Client: The target is the Siderophore-interacting protein C-terminal domain-containing protein from Microbacterium.

Target sequence: MVRDRTHFLLVGDEGDIAMIHTILRRLPVDAYGQVYIEVDGAKPLPSLAMPEGMVLTWLRRDSRVRRGGSVHDHGALAAGVIDVWLQEWMPDADAAEEPYVIWIGCTASGRVDLLYRDLRARLPMLHVHHPHYDSPR

Starting minibinder: MDRIEKLIEFFAKKFGVDPSDVKKVFEAFEEVSEETGEPYSINTVLLAYVNGDYGGTSPIDKRIFKRLRKR

Predicted complex (target, then binder):
């Protein structure tokens, strides 16, 4: 059996939930990876269908760490999770041999947009997707 | 090795949490990972911990949080 599980990272905000759900429903049954969706936390969170190997984590902006402060700027949690994900899975980009597919929404965040551009420039062999919508201009 | 320590420090700095709390979650993660043999993301577990959401969709998350609650 050839090792061919594709490792997915999907990151977005509340505006990306419908698109992320569409992507999740189209993933291979053996997909593996992580989904992070940044939300303000004021509303009930929907249930999304996805392959068993995918794990969804809600990044709630209204969550408070009593002594660590809170990260409440739009896109700060999404950008942070991309950084720690890369440190965990791709600490040496030249040695990344696992097939990764990264989808980055949260396009209204300038911080996330800069991260996306940096990834495309530094890791041209990586499958990175970024919707081009909702520019604040 | 210092790879693990780098992950703990990087996460703690990035999200403004106490490295000792991050280490506790990592230790529980290591114990469960050895039992299952399936690779799993430590950062997914750490983010759930930071958010106070102790129930992800993964059975591995449930095992890890059960172990942390014993402490």
């Amino acid at each position: 059996m050839v090792r061919d599980r594709t490792h997915f990272l999907l990151v977005g905000d509340e505006g990306d939930i419908a698109m992320i759900h569409t992507i999740l429903r189209r993933l291979p049954v053996d997909a593996y990876g992580q989904v992070y969706i940044e939300v303000d936390g004021a509303k009930p969170l929907p249930s999304l269908a996805m392959p068993e190997g995918m794990v969804l984590t809600w990044l709630r902006r209204d969550s408070r760490v009593r002594r660590g402060g809170s990260v409440h700027d739009h896109g700060a949690l999404a950008a942070g999770v991309i950084d720690v994900w890369l440190q965990e899975w791709m600490p040496d980009a030249d040695a990344a041999e696992e097939p990764y597919v990264i989808w980055i929404g949260c396009t209204a965040s300038g911080r996330v947009d800069l991260l996306y551009r940096d990834l495309r420039a530094r890791l041209p062999m990586l499958h990175v997707h970024h919707p081009h919508y909702d520019s604040p201009r | 090795m210092d790879r693990i320590e780098k992950l703990i420090e990087f996460f703690a700095k990035k999200f403004g949490v106490d490295p000792s709390d991050v280490k506790k979650v990592f230790e529980a993660f290591e114990e469960v990972s050895e039992e299952t043999g399936e690779p799993y993301s430590i950062n997914t577990v750490l983010l759930a911990y930071v958010n106070g959401d102790y129930g992800g969709t993964s059975p591995i998350d449930k095992r890890i949080f059960k172990r942390l609650r014993k402490r």

Consultant: All structures and outcomes here are computed rather than measured, so real binding may differ.

Client: The first trial swaps binder Phe11 to Tyr and Leu47 to Glu. Is predicted binding increased, decreased or unchanged?

Consultant: Greatly decreased, so the starting design remains our reference. Phe11 originally rests on target Val84, and Leu47 on target Tyr36, Leu59 and Val81. The variant has no reliable placement. Burying a charge in that hydrophobic patch is probably costly, though either swap could be responsible.

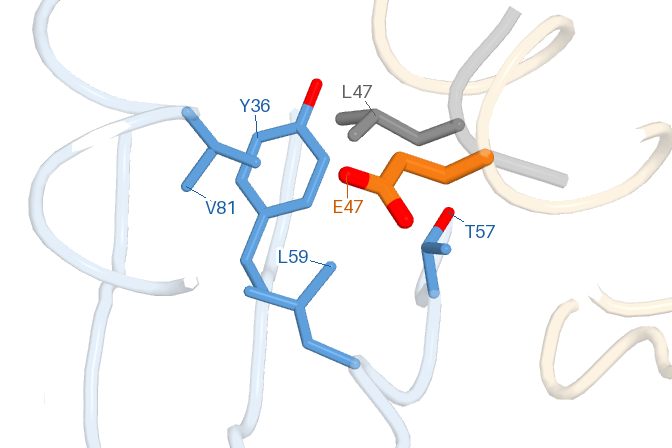
Leu47 to Glu near target Tyr36, Leu59 and Val81, with the old side chain gray, the new one orange and target residues blue. The close-ups each come from a single predicted structure, whose polar contacts are dashed; some don't hold up in repeat predictions, and the text doesn't count them.

Client: Does swapping Ser41 to Tyr and Asn51 to Thr enhance predicted affinity?

Consultant: No, it is sharply diminished. In the reference, loop residue Ser41 hydrogen-bonds to target Glu88, and Asn51 to the backbone of target Trp58. No convincing complex emerges afterward, perhaps because tyrosine is too bulky for serine's place.

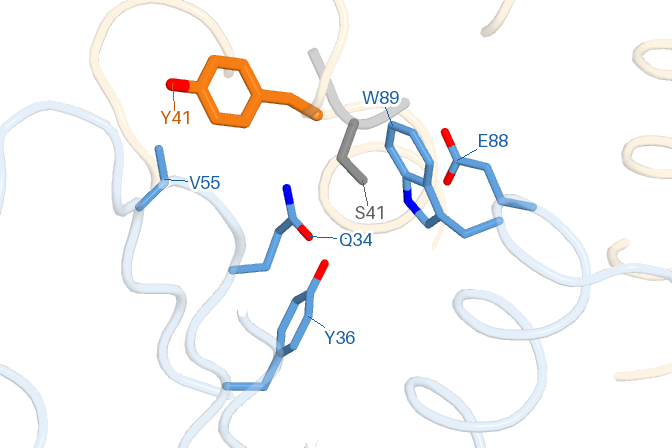
Ser41 to Tyr, with target Gln34, Glu88 and Trp89.

Client: Do Thr44 to Pro and Asn51 to Leu, in helix 3, strengthen the modelled hold?

Consultant: No, it stays roughly where it was, and the reference stands. Hydrogen bonds to target Tyr36 and Trp58 give way to glancing contacts, suggesting that neither bond is essential.

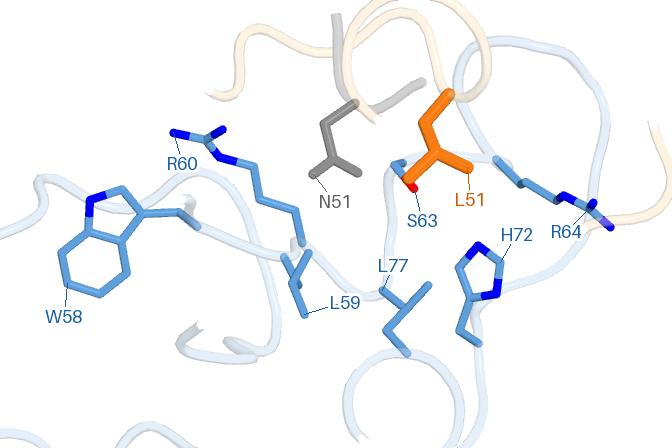
Asn51 to Leu, with target Trp58, Ser63, Arg64 and Leu77.

Client: Is expected binding worse or better with Asn43 to Leu?

Consultant: Better, and this becomes the reference. This helix 3 position gives up side-chain hydrogen bonds to target Val84 and Glu88 but keeps its backbone bond to Glu88. Leucine nestles among target Tyr36, Val81, Val84 and Trp85, a pocket that apparently prefers a hydrocarbon to a polar amide.

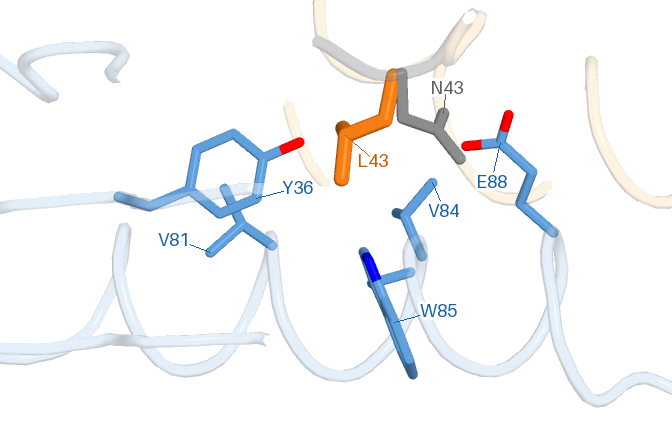
Asn43 to Leu, with target Tyr36, Val81, Val84 and Trp85.

Client: Is it fair to say that Phe15 to Met with Asn51 to Lys outperforms the reference in predicted binding?

Consultant: No, it underperforms badly. Phe15, in helix 1, covers target Leu77, Gly80, Val81 and Val84, while Asn51 now hydrogen-bonds to target Ser63. The variant cannot be placed with confidence. A flat ring may cover the surface around glycine better than a flexible chain.

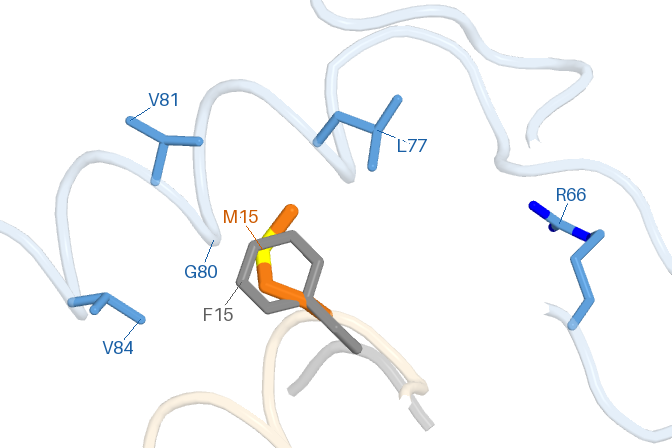
Phe15 to Met, with target Leu77, Gly80 and Val84.

Client: How would you classify the predicted effect of Phe10 to Lys and Asn51 to Gln?

Consultant: Binding increases, and both swaps carry forward. Lys10 keeps the ring's contacts with target Asp83, Val84 and Gln87 and adds a salt bridge to Asp83. The longer Gln51 hydrogen-bonds to the target backbone at Trp58 and Arg60, replacing the bond to Ser63. Either change could supply the gain.

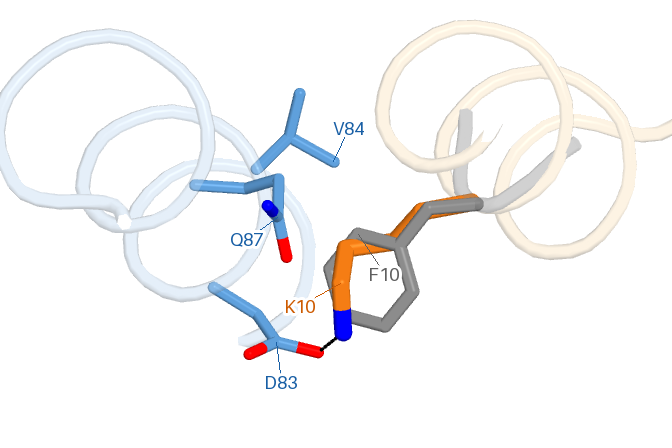
Phe10 to Lys, with target Asp83, Val84 and Gln87.

Client: Is computed affinity enhanced by Phe15 to Ile and Leu43 to Met?

Consultant: No, it falls steeply. The reference seats Phe15 against target Leu77, Gly80 and Val81, and Leu43 in its pocket, but the variant finds no dependable fit. Both replacements are hydrophobic, so shape probably matters at one or both sites.

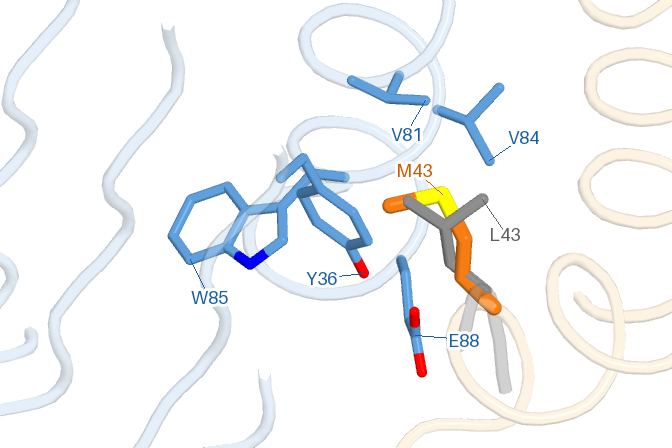
Leu43 to Met, with target Tyr36, Val81, Val84 and Trp85.

Client: Do Ile42 to Asp and Leu43 to Val tighten the predicted grip?

Consultant: No, it gets far weaker. Ile42 normally lies against target Glu88 and bonds to it through the backbone. The variant's placement is uncertain, but aspartate could repel that glutamate, and the shorter valine could underfill leucine's pocket.

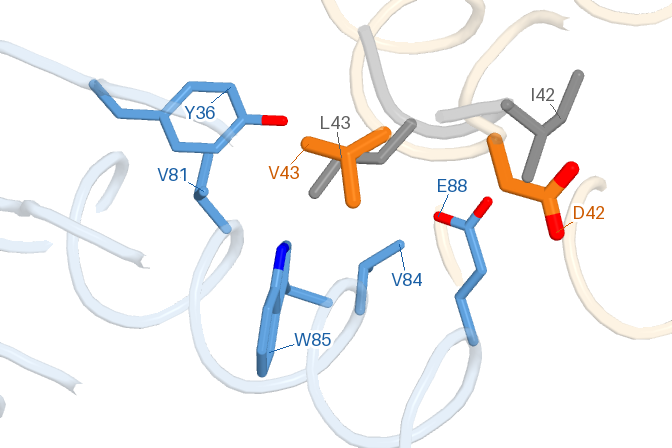
Leu43 to Val and Ile42 to Asp, with target Tyr36, Trp85 and Glu88.

Client: Is modelled binding worse or better with Pro39 to Arg and Asp61 to Leu?

Consultant: Better, and both join the reference. Loop residue Pro39 touches only target Tyr32. Arginine keeps that contact, adds a backbone hydrogen bond to it, lies against target Trp89 and pairs with target Glu98. Position 61, in helix 4, makes no lasting contact either way, so arginine is the likelier contributor, though never tested alone.

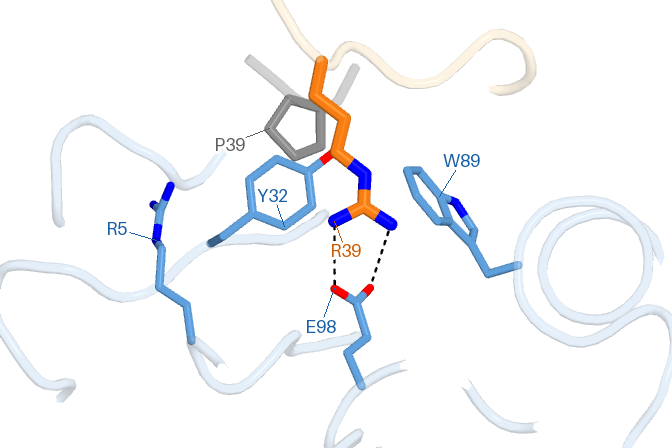
Pro39 to Arg, with target Tyr32, Trp89 and Glu98.

Client: Would Lys10 to Trp with Thr44 to Ser be expected to outperform the reference?

Consultant: No, it falls far short. Serine preserves the hydrogen bond to target Tyr36, but tryptophan loses the Asp83 salt bridge and sits on target Gly80 and Val84. Neighbouring helix 1 contacts also disappear, suggesting that the large ring disturbs that helix's seating.

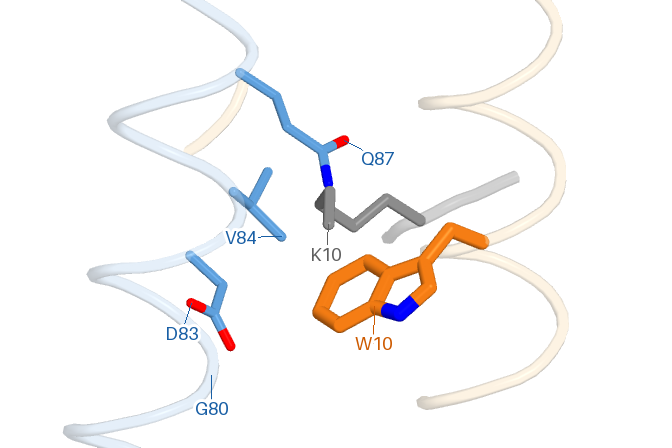
Lys10 to Trp, with target Gly80, Asp83 and Val84.

Client: Do Tyr40 to Phe and Ser41 to Arg leave predicted binding increased, decreased or unchanged?

Consultant: Much decreased. Position 40 lets go of target Val55, and position 41 trades target Gln34 and Glu88 for Trp89. Binder Arg39 also loses its hydrogen bond, salt bridge and Trp89 contact, so the new arginine may be displacing it.

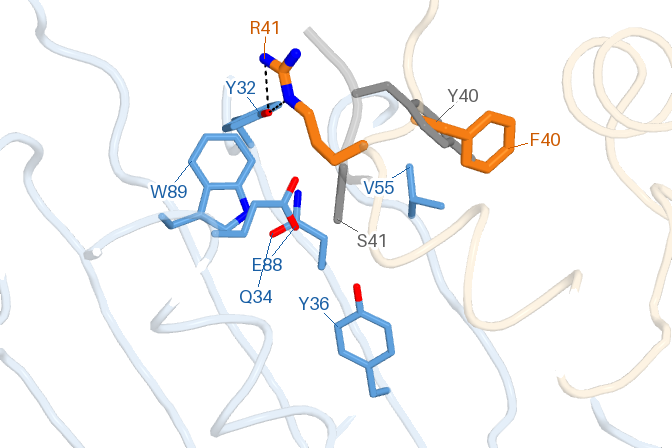
Ser41 to Arg and Tyr40 to Phe, with target Val55, Glu88 and Trp89.

Client: Does the variant with Arg39 to Tyr and Thr44 to Leu show enhanced affinity?

Consultant: No, predicted affinity is diminished. Tyrosine keeps none of arginine's contacts, and leucine exchanges the hydrogen bond to target Tyr36 for contact with target Val55. Binder Lys10 loses its salt bridge too. The missing charge pairs plausibly contribute.

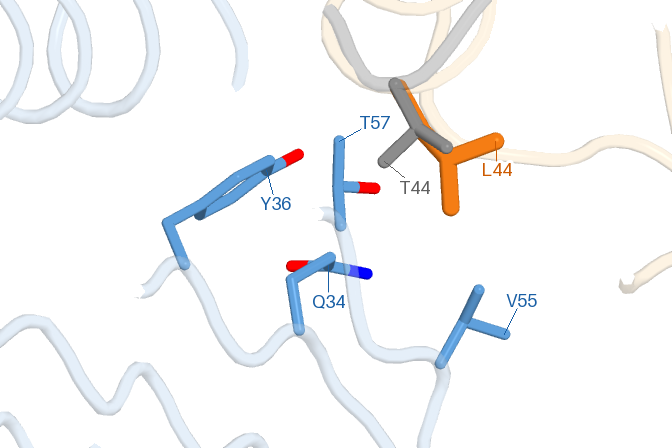
Thr44 to Leu, with target Tyr36 and Val55.

Client: Does Ala48 to Arg strengthen the binder's hold?

Consultant: No, computed binding is about the same, so alanine stays. This helix 3 position goes from no regular contact to a hydrogen bond with the backbone of target Leu56. Meanwhile binder Gln51 loses its own backbone's bond to target Arg60, possibly cancelling the benefit.

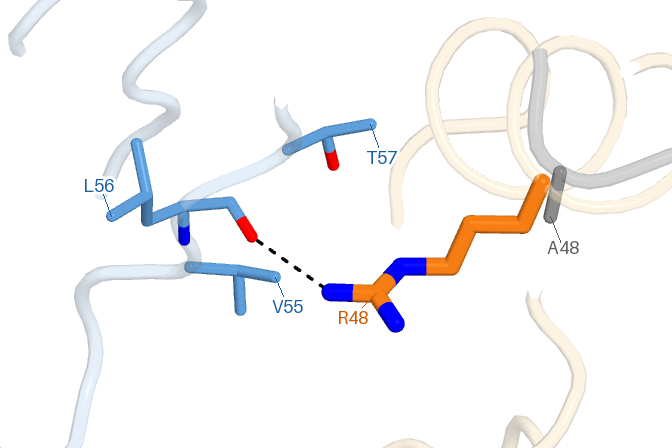
Ala48 to Arg, with target Val55, Leu56 and Thr57.

Client: Is predicted binding worse or better with Asp2 to Ser and Arg3 to Asp?

Consultant: Better, making this the reference. Position 2 has no consistent target contact, position 3 touches target Pro91 before and after, and binder Leu7 gains contact with target Val84. That explains little, though serine and aspartate may stabilize the start of helix 1.

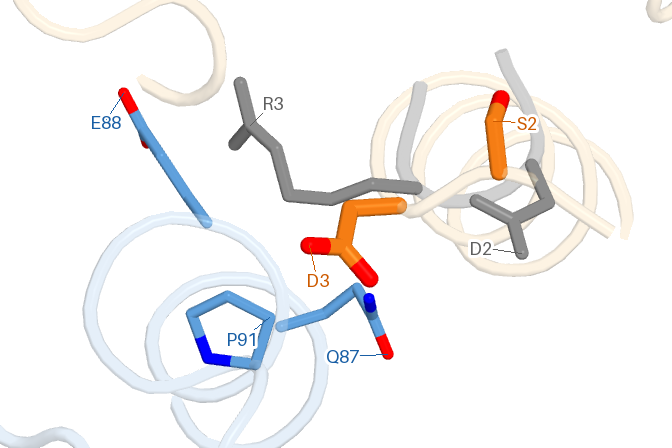
Arg3 to Asp and Asp2 to Ser, with target Gln87, Glu88 and Pro91.

Client: Is it accurate that Ile42 to Lys with Arg63 to Glu beats the reference in modelled binding?

Consultant: No, it does far worse. Lysine retains isoleucine's contacts with target Glu88, and binder position 63 has no stable target contact in either form. Binder Leu7 slips off target Val84, and Arg39 stops resting on target Tyr32, but these changes hardly explain so large a drop.

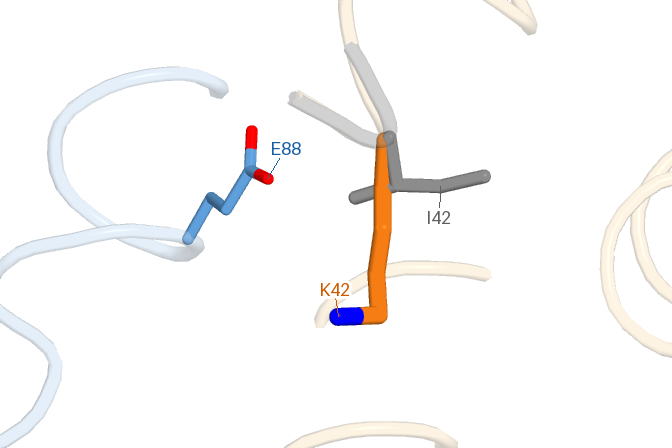
Ile42 to Lys, with target Glu88.

Client: How do you classify the effect of Arg39 to Lys and Ile42 to Tyr?

Consultant: Expected binding is greatly decreased. Tyrosine keeps the contacts with target Glu88, while lysine holds target Trp89 but loses Tyr32 and Glu98. Positive charge alone may not replace arginine's broad, flat tip, although tyrosine could share the blame.

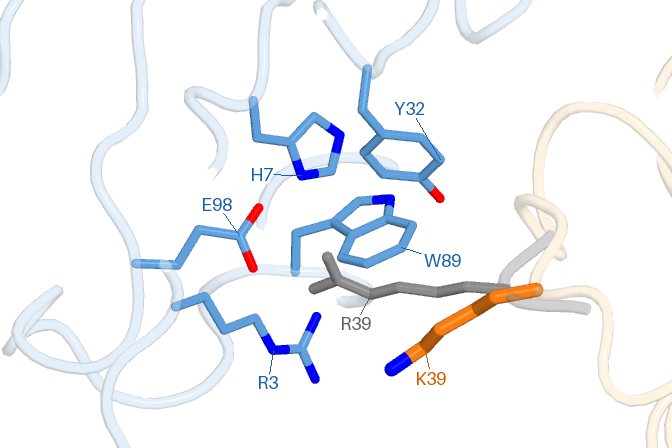
Arg39 to Lys, with target Tyr32, Trp89 and Glu98.

Client: Which design is best overall?

Consultant: The one combining Asp2 to Ser, Arg3 to Asp, Phe10 to Lys, Pro39 to Arg, Asn43 to Leu, Asn51 to Gln and Asp61 to Leu. It is predicted to bind far better than the start, with a confidently modelled interface.

Final sequence: MSDIEKLIEKFAKKFGVDPSDVKKVFEAFEEVSEETGERYSILTVLLAYVQGDYGGTSPILKRIFKRLRKR

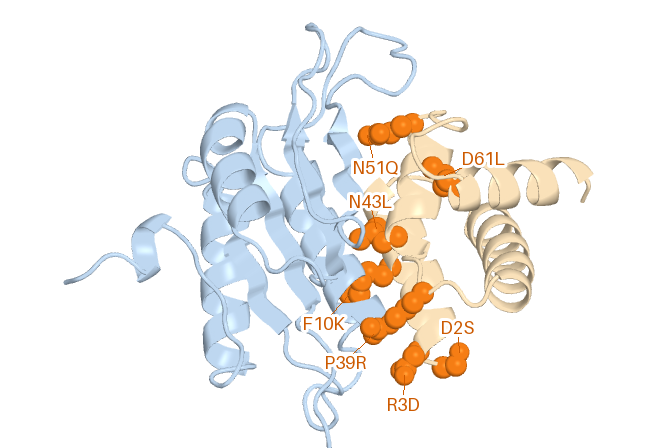
The final complex, with the target pale blue, the binder pale orange and side chains that differ from the start as orange spheres.

Client: What does this target want from a binder?

Consultant: The predictions favor a closely fitted hydrophobic centre, with binder Phe11, Phe15, Leu43 and Leu47 covering the target helix around Val81 and Val84 and the adjacent strands. Leu43 has the clearest support, since it helps on its own.

Around that centre, they favor Lys10 and Lys14 beside target Asp83, Arg39 reaching target Glu98, and Gln51 bonding to the target backbone. Target Glu88 is held by a small Ser41 and the backbone of Ile42 and Leu43.

They disfavor charge at binder positions 42 and 47, bulk at 41, tryptophan at 10, and replacing Phe15, Arg39 or Leu43. Those warnings all come from paired swaps, so each remains an inference.